# Side-chain recognition between a nanobody and an SRPBCC domain protein

The target was an SRPBCC domain-containing protein from Bacteroidota, possibly one domain of a longer chain, and the binder was a nanobody.

Target sequence: MKEQYELEFVLPVSPKLLYQLISTEEGLSKWFADRVNIQKDNLTFVWSKENFEAKILAQKECKFFKYAWLEDIESNNNYFVEFSISSNQNDNSTILKITDFTDPHERNENIMLWNSNIDQLKRAMGING

Starting nanobody: EVQLVESGGGLVQAGGSLRLSCAASGRTDGIYSMGWFRQAPGKERTFVARIDLLLDITYYADSVKGRFTISRDNAKNTVYLQMNSLKPEDTAIYYCAAKVYYGGGKTEIYWGQGTQVTVSS

Computed backbone of the complex, before any changes:
């Protein structure tokens, strides 16, 4: 049984730029997956030539993008992934919150894997390189 | 996708030793955990040992602690299970497992075909 966990990252970019990177085919393809296809609420992520299907559960411009793996939906599980955006008014930075689910025994591994994904996001933004 | 091939099983007398190997091929760059499970006749598959390739930490079932050692080669594509002081209750089909990270929290588990270990009294 998976448990919910959250990560937060402070990014020196606008909410609009961050939202484009987390919610569009072109944006997600720059850092998150090798290729992304979105048709209405259907998401296809491609990693290493393999397709993984998901459904967009909800989204709101510059606020959040939430989806669930089709496998979890078909198994009647309520697991999801959510990207949430908020602003730090003091320094033009943006806070990205990631909500995900994992087996508790693998939480640290999954946190390390998300940190690696966020490093790729930073490279796509040009802030590490 | 990942393919796993076990080897090293066989027949051994109680108190003896065996070393199992598991070679991974295919999409191996996403493997973050590898390990061993076993299934005795008429029973469910149970955890034996695993190694976390990200943290370089090993985990063991209580029943095998101090007797079994999991290890890997430097290429990270092969894991070994050194089984010492074998007992008849260690008799089972031993399955290699690998967990692969694809991205975005998406992981999959892959299984080998298994290798028979038989410990005679």
């Amino acid at each position: 049984m998976k448990e919910q966990y959250e990560l937060e990252f402070v990014l020196p970019v606008s909410p609009k730029l961050l939202y484009q990177l987390i919610s569009t085919e072109e944006g997600l393809s720059k850092w998150f997956a090798d290729r992304v296809n979105i048709q209405k609420d259907n998401l296809t992520f491609v990693w290493s030539k393999e397709n993984f299907e998901a459904k967009i559960l909800a989204q709101k411009e510059c606020k959040f993008f939430k989806y669930a793996w089709l496998e979890d939906i078909e198994s009647n599980n309520n697991y999801f992934v959510e990207f949430s955006i908020s602003s730090n008014q003091n320094d033009n930075s943006t806070i990205l919150k990631i909500t995900d689910f994992t087996d508790p025994h693998e939480r640290n591994e999954n946190i390390m894997l998300w940190n690696s994904n966020i490093d790729q996001l930073k490279r796509a933004m040009g802030i590490n390189g | 996708e990942v393919q796993l091939v076990e080897s090293g099983g066989g027949l051994v007398q109680a108190g003896g030793s065996l070393r199992l190997s598991c070679a991974a091929s295919g999409r191996t760059d996403g493997i973050y955990s590898m390990g061993w499970f076993r299934q005795a006749p008429g029973k469910e598959r149970t955890f034996v040992a695993r190694i976390d390739l990200l943290l370089d930490i090993t985990y063991y079932a209580d029943s095998v602690k101090g007797r079994f050692t999991i290890s890997r080669d430097n290429a990270k594509n092969t894991v070994y299970l050194q089984m010492n002081s074998l007992k008849p209750e260690d008799t089972a089909i031993y399955y290699c497992a690998a967990k692969v990270y694809y991205g975005g929290g998406k992981t999959e588990i892959y299984w080998g075909q298994g290798t028979q270990v038989t410990v005679s009294s």

The site combined a helical stretch of the target, including E109, M112, L113, W114 and N117, with aromatic strand residues W47, F52, Y67 and W69. Target H105 and E106 lay in a loop, and E50, E71, D100 and D103 added negative charge.

All structures and binding effects were computed from predicted interfaces, and none was measured. Numbering runs sequentially along each chain rather than by an antibody scheme. Every swap was made in the nanobody, on the best design so far, called the parent.

1. D52S replaced a CDR2 aspartate that lay against target E109, like charge beside like. By the model's reckoning, the variant was a stronger binder, and it became the parent. Serine kept the packing and added a hydrogen bond to the glutamate, probably turning a repulsion into an attraction.

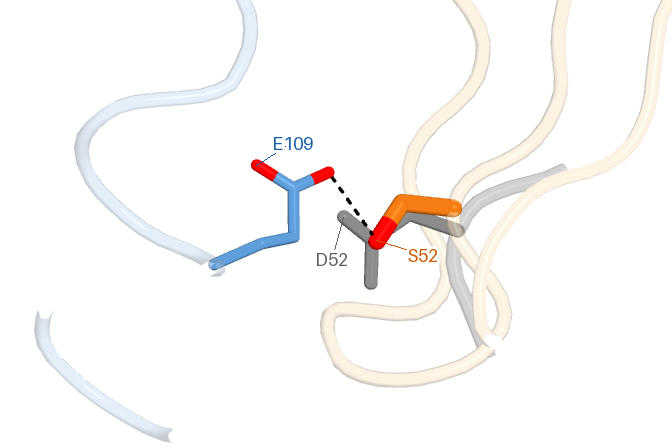
D52S beside target E109, with the old side chain gray, the new one orange and target residues blue. Each close-up shows one of several predicted models, with close polar atoms joined by dashes; some don't hold up in repeat predictions, and the text doesn't count them.

2. R50Y and K106I were made together. Binder R50 had bonded to the backbone of target H105 and paired with target E109, while binder K106 had packed on target W47, F52 and W69 and paired with E71. The predicted outcome was a large loss of binding. No reliable pose emerged, plausibly because two salt bridges went at once.

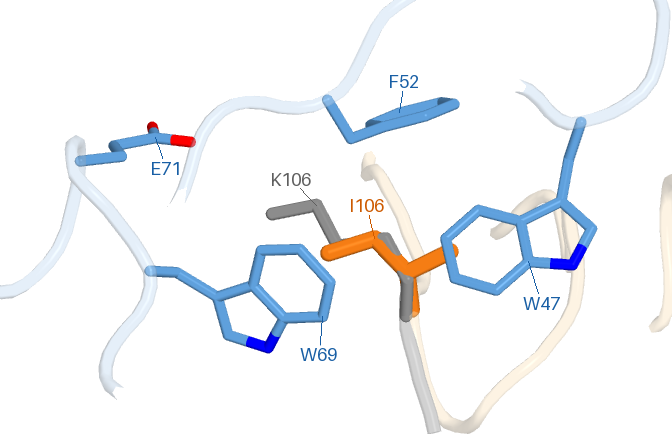
K106I with target W47, F52, W69 and E71.

3. L55I altered a leucine resting on target E109 and M112, and G105N a CDR3 glycine that only grazed target D100, W114 and N117. The variant was expected to surpass the parent in binding, and both swaps were kept. Isoleucine preserved the leucine's contacts. Asparagine hydrogen-bonded to target Y67 and packed on W69, V81 and W114, while the backbone of binder G104 bonded to target N117. Filling this aromatic pocket probably helped, although neither swap was tested alone.

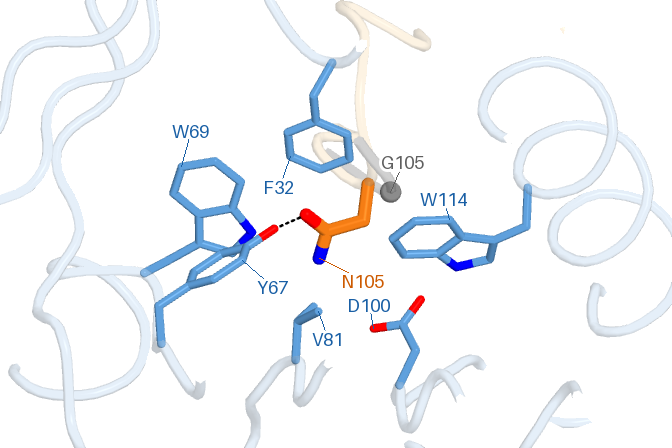
G105N among target F32, Y67, W69, V81, D100 and W114.

4. N105S shortened that asparagine, and I109L changed a residue with no lasting target contact. With both installed, the nanobody was predicted to be an inferior binder. Serine still bonded to target Y67 and touched W114 but no longer reached W69 or V81, suggesting an underfilled pocket.

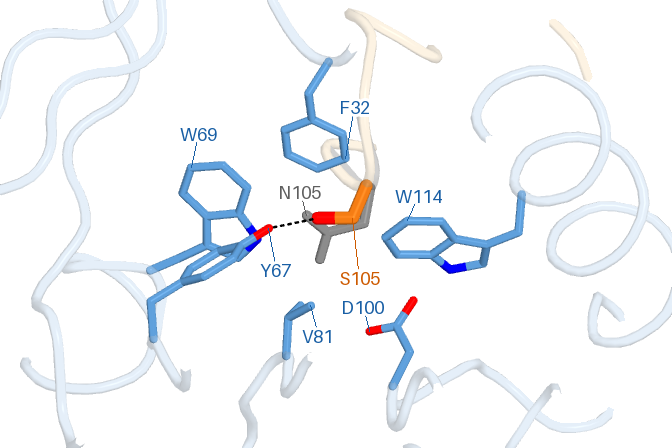
N105S among target F32, Y67, W69, V81, D100 and W114.

5. N105R and K106R put arginines in place of the pocket asparagine and the lysine paired with target E71. Introducing them lowered predicted binding sharply. Binder R106 reproduced the lysine's contacts. Binder R105 left target Y67, W69 and V81 for D100, N110 and L113, and its salt bridge to D100 may have been poor compensation.

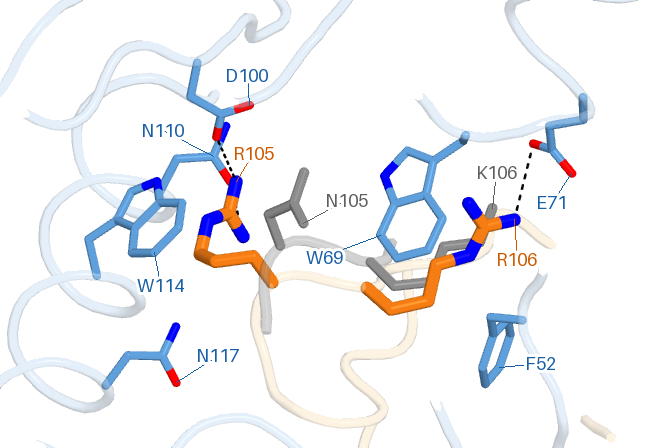
N105R and K106R with target F52, W69, E71, D100, N110, W114 and N117.

6. Y101V replaced a tyrosine that packed on target L113 and bonded to N117, and K106N removed the charge facing target E71. The model rated the variant a much weaker binder. Both new residues kept their packing, but the hydrogen bond and salt bridge vanished, and binder N105 slipped off target W69 and V81. Any of these losses could have contributed.

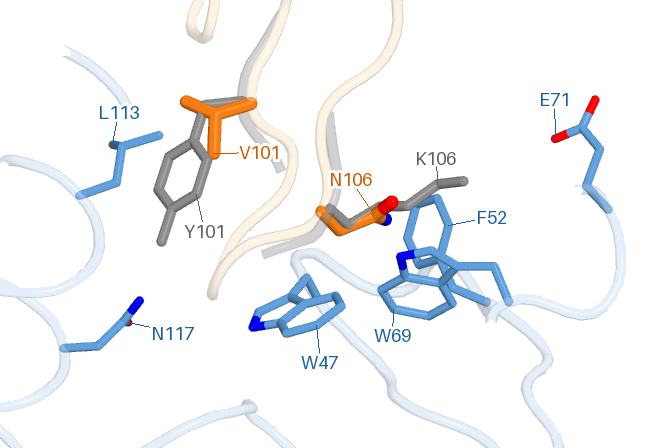
K106N and Y101V with target W47, F52, W69, E71, L113 and N117.

7. G104A added a methyl group to the glycine whose backbone bonded to target N117. The computed outcome was a large loss of binding. Alanine packed on target F32 and F45 and made a backbone bond to F32, while binder N105 lost target Y67 and W69. The methyl apparently reseated the loop at its neighbor's expense.

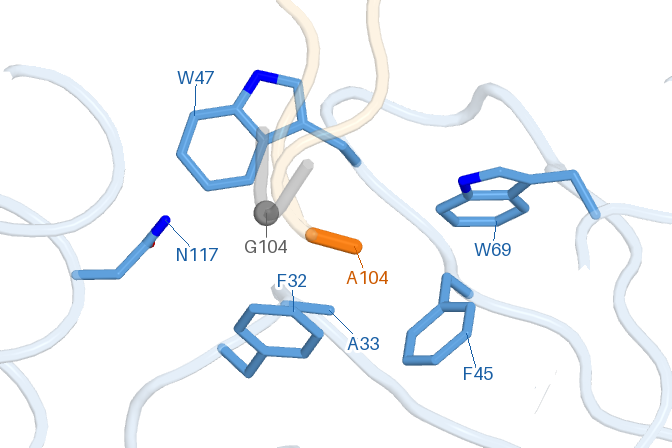
G104A with target F32, A33, F45, W47, W69 and N117.

8. K99S removed a lysine paired with target D103 and E106, and G104Y enlarged the glycine bonded to target N117. The variant was expected to fall short of the parent. Serine hydrogen-bonded to target E106, and tyrosine lay on target L113, S116, N117 and Q120. The added packing may not have repaid the lost bonds from binder Y101 to target N117 and binder N105 to target Y67.

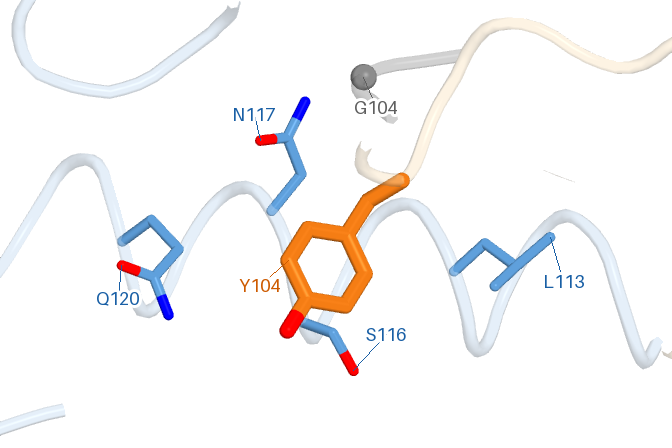
G104Y with target L113, S116, N117 and Q120, the old binder overlaid on the new pose.

9. N105L replaced the asparagine bonded to target Y67, and E108L a glutamate close to target E71. With these installed, the nanobody was modelled as a roughly equivalent binder, and the parent stayed. Binder L105 packed on target N110, L113 and W114, and binder L108 on target F52. New hydrophobic contact and relief of repulsion perhaps offset the lost hydrogen bonds.

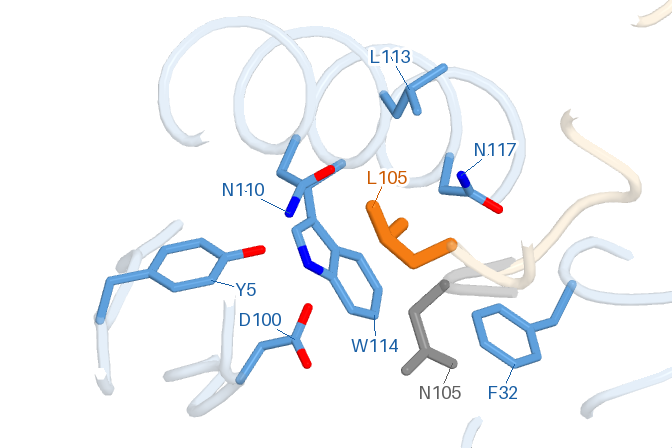
N105L with target Y5, F32, D100, N110, L113, W114 and N117.

10. E108Y alone replaced the glutamate near target E71. Introducing it lowered predicted binding. Tyrosine found no stable partner, binder N105 lost target Y67 and W69, and binder G104 lost target N117. Disturbing the loop seemingly cost more than removing the like charge gained.

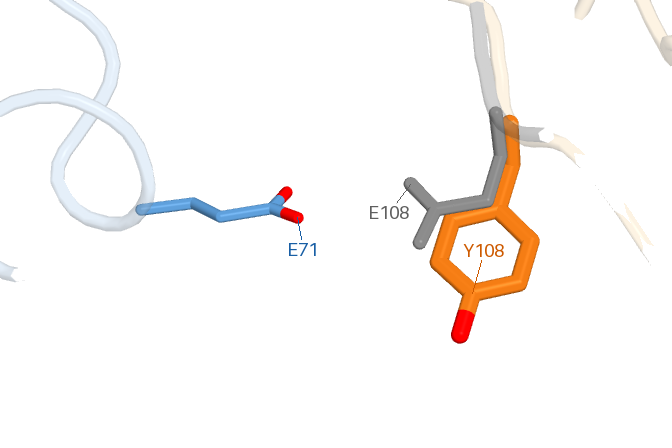
E108Y near target E71.

11. I55A trimmed the residue on target E109 and M112, and K99G removed the salt bridges to target D103 and E106. By the model's reckoning, this was a stronger binder, and it became the parent. Alanine still touched target M112, and glycine made no lasting contact. Binder L54 regained target M112, and framework F47 packed on target H105. Smaller side chains may have let the surfaces settle together, but the contacts did not clearly explain the gain.

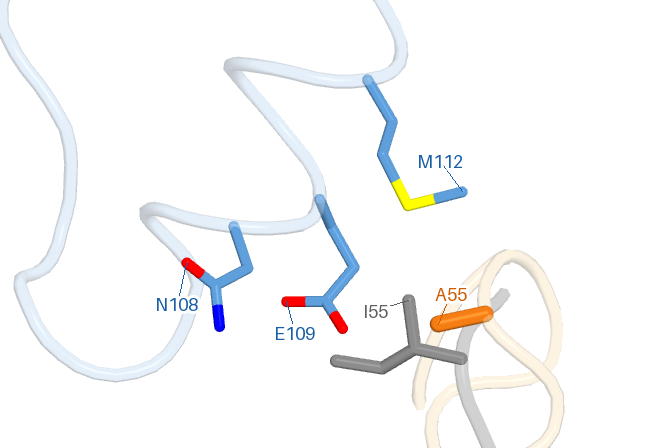
I55A with target N108, E109 and M112.

12. S52A removed the hydroxyl bonded to target E109, and Y102I replaced a tyrosine resting on target F52. The predicted outcome was a large loss of binding. Alanine only packed on the glutamate, while isoleucine touched target W47 and F52. The missing hydrogen bond, the missing aromatic ring or both could have been responsible.

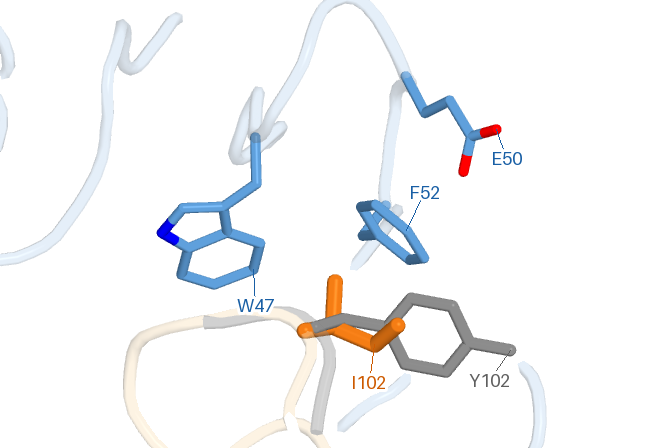
Y102I with target W47, E50 and F52.

13. S33K lengthened a CDR1 serine that grazed target E106, and N105K replaced the asparagine held among target F32, Y67, W69, V81 and W114. The variant was expected to fall far short of the parent. The lysines formed salt bridges with target E106 and E71, respectively, but the pose shifted. The new ion pairs probably could not make up for the vacated pocket.

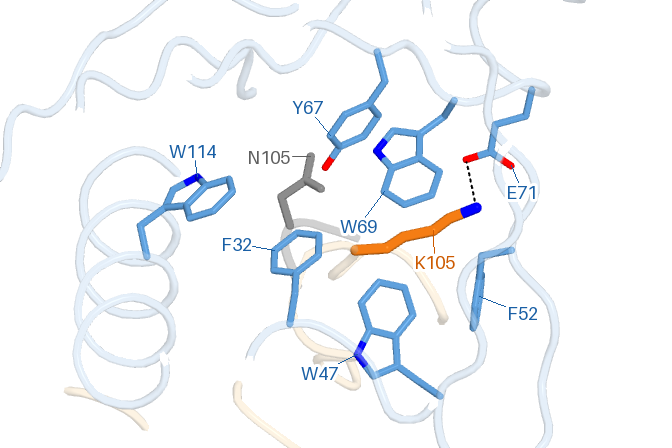
N105K with target F32, W47, F52, Y67, W69, E71 and W114.

14. Y101L changed the residue on target L113, and G104Q the glycine bonded to target N117. With both installed, the nanobody was predicted to bind about as well as the parent, which was retained. Both contacts survived, and glutamine also packed on target W47. Binder N105 traded target Y67 and W69 for W47 and N117. Glycine was thus not indispensable, perhaps because glutamine preserved the backbone bond.

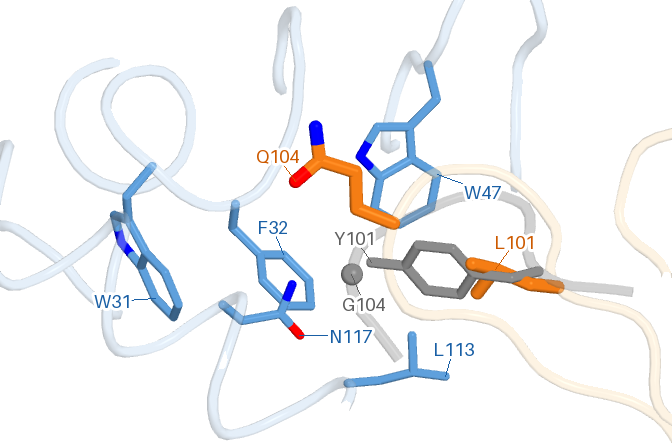
G104Q and Y101L with target W31, F32, W47, L113 and N117.

15. Y59W enlarged a CDR2 tyrosine that only brushed target N108 and E109. Introducing it lowered predicted binding. Tryptophan packed on the glutamate and no other contact changed, leaving the loss unexplained.

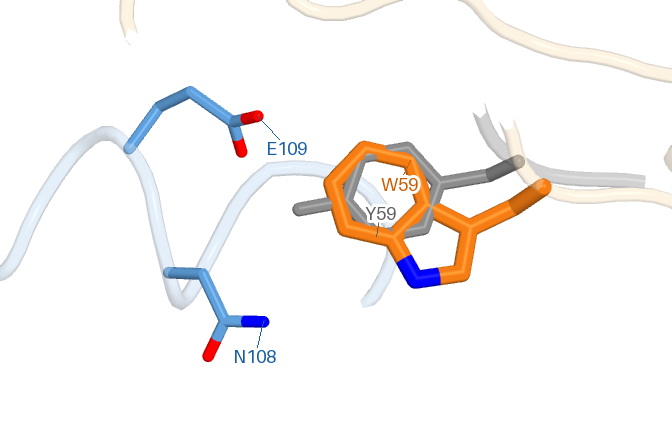
Y59W beside target N108 and E109.

16. N105H replaced the pocket asparagine, and I109L an isoleucine that now packed on target D103 and E106. The model judged the variant a much weaker binder. The pose shifted, histidine lay on target F52 and W69 without bonding to Y67, and leucine lost steady contact. The rigid ring may have fitted poorly, though the leucine could share the blame.

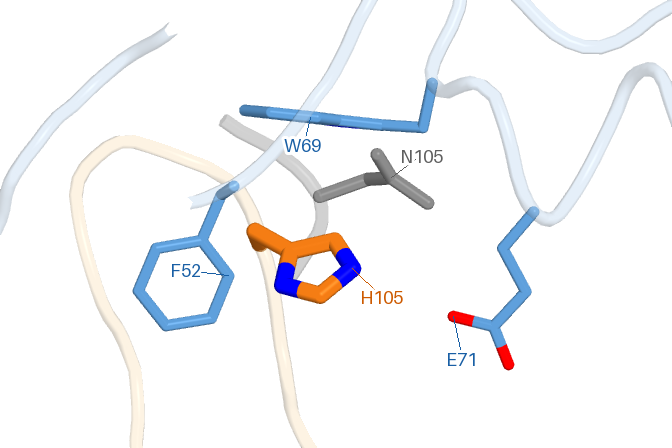
N105H with target F52, W69 and E71, the old binder overlaid on the new pose.

17. Y32W changed a CDR1 tyrosine lying on target E106 and E109, and Y102R the tyrosine on target F52. The computed outcome was a large loss of binding. Both new residues kept the same partners, and binder E1 came near the like-charged target E50. These modest changes did not account for the size of the loss.

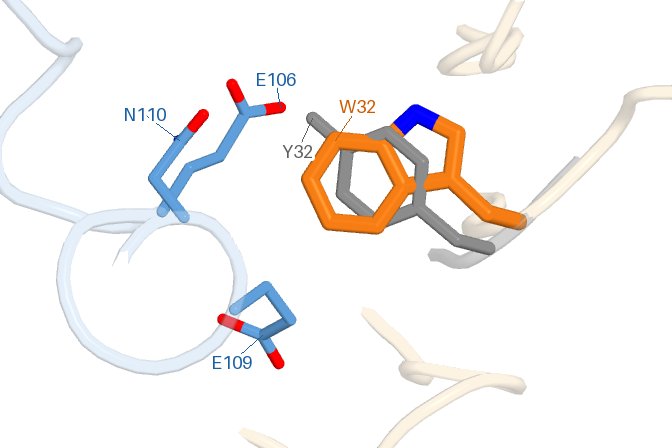
Y32W with target E106, E109 and N110.

The best design was variant 11, which carried D52S, L55A, K99G and G105N relative to the start. It was predicted to bind far better than the starting nanobody, with a confidently modelled interface.

Final nanobody: EVQLVESGGGLVQAGGSLRLSCAASGRTDGIYSMGWFRQAPGKERTFVARISLLADITYYADSVKGRFTISRDNAKNTVYLQMNSLKPEDTAIYYCAAGVYYGGNKTEIYWGQGTQVTVSS

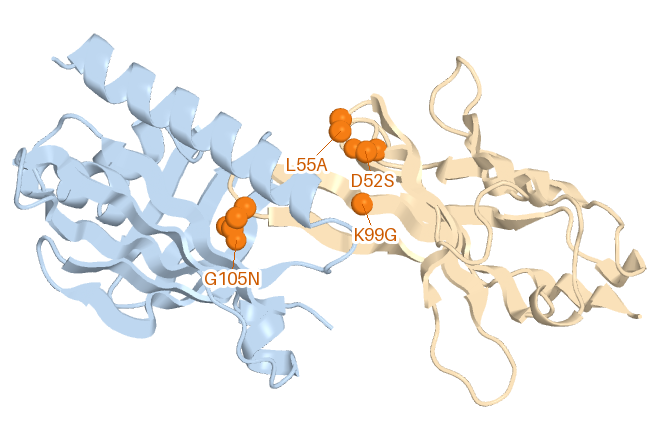
The final complex, with the target pale blue, the binder pale orange and side chains that differ from the start as orange spheres.

The predictions favored two centers of recognition. At the target helix, they favored binder R50 and a small hydroxyl at binder position 52 to meet target E109, with binder L54, A55 and Y101 covering target M112 and L113. At the aromatic strands, they favored a neutral, medium-sized residue at binder position 105, with asparagine both filling the pocket and bonding to target Y67. Beside it, the favored arrangement had binder K106 spanning the aromatic rings to target E71, binder Y102 on target F52, and the backbone of binder position 104 bonded to target N117.

The single swaps argued against an acid at binder position 52, alanine at 104, tyrosine at 108 and tryptophan at 59. Variants with a basic residue or histidine at binder position 105, or without the charge at 106, were all predicted to bind far more weakly, although each carried a second swap. Salt bridges alone were a poor guide, since the best design gave up those of binder K99 and variants that added new ones fared badly.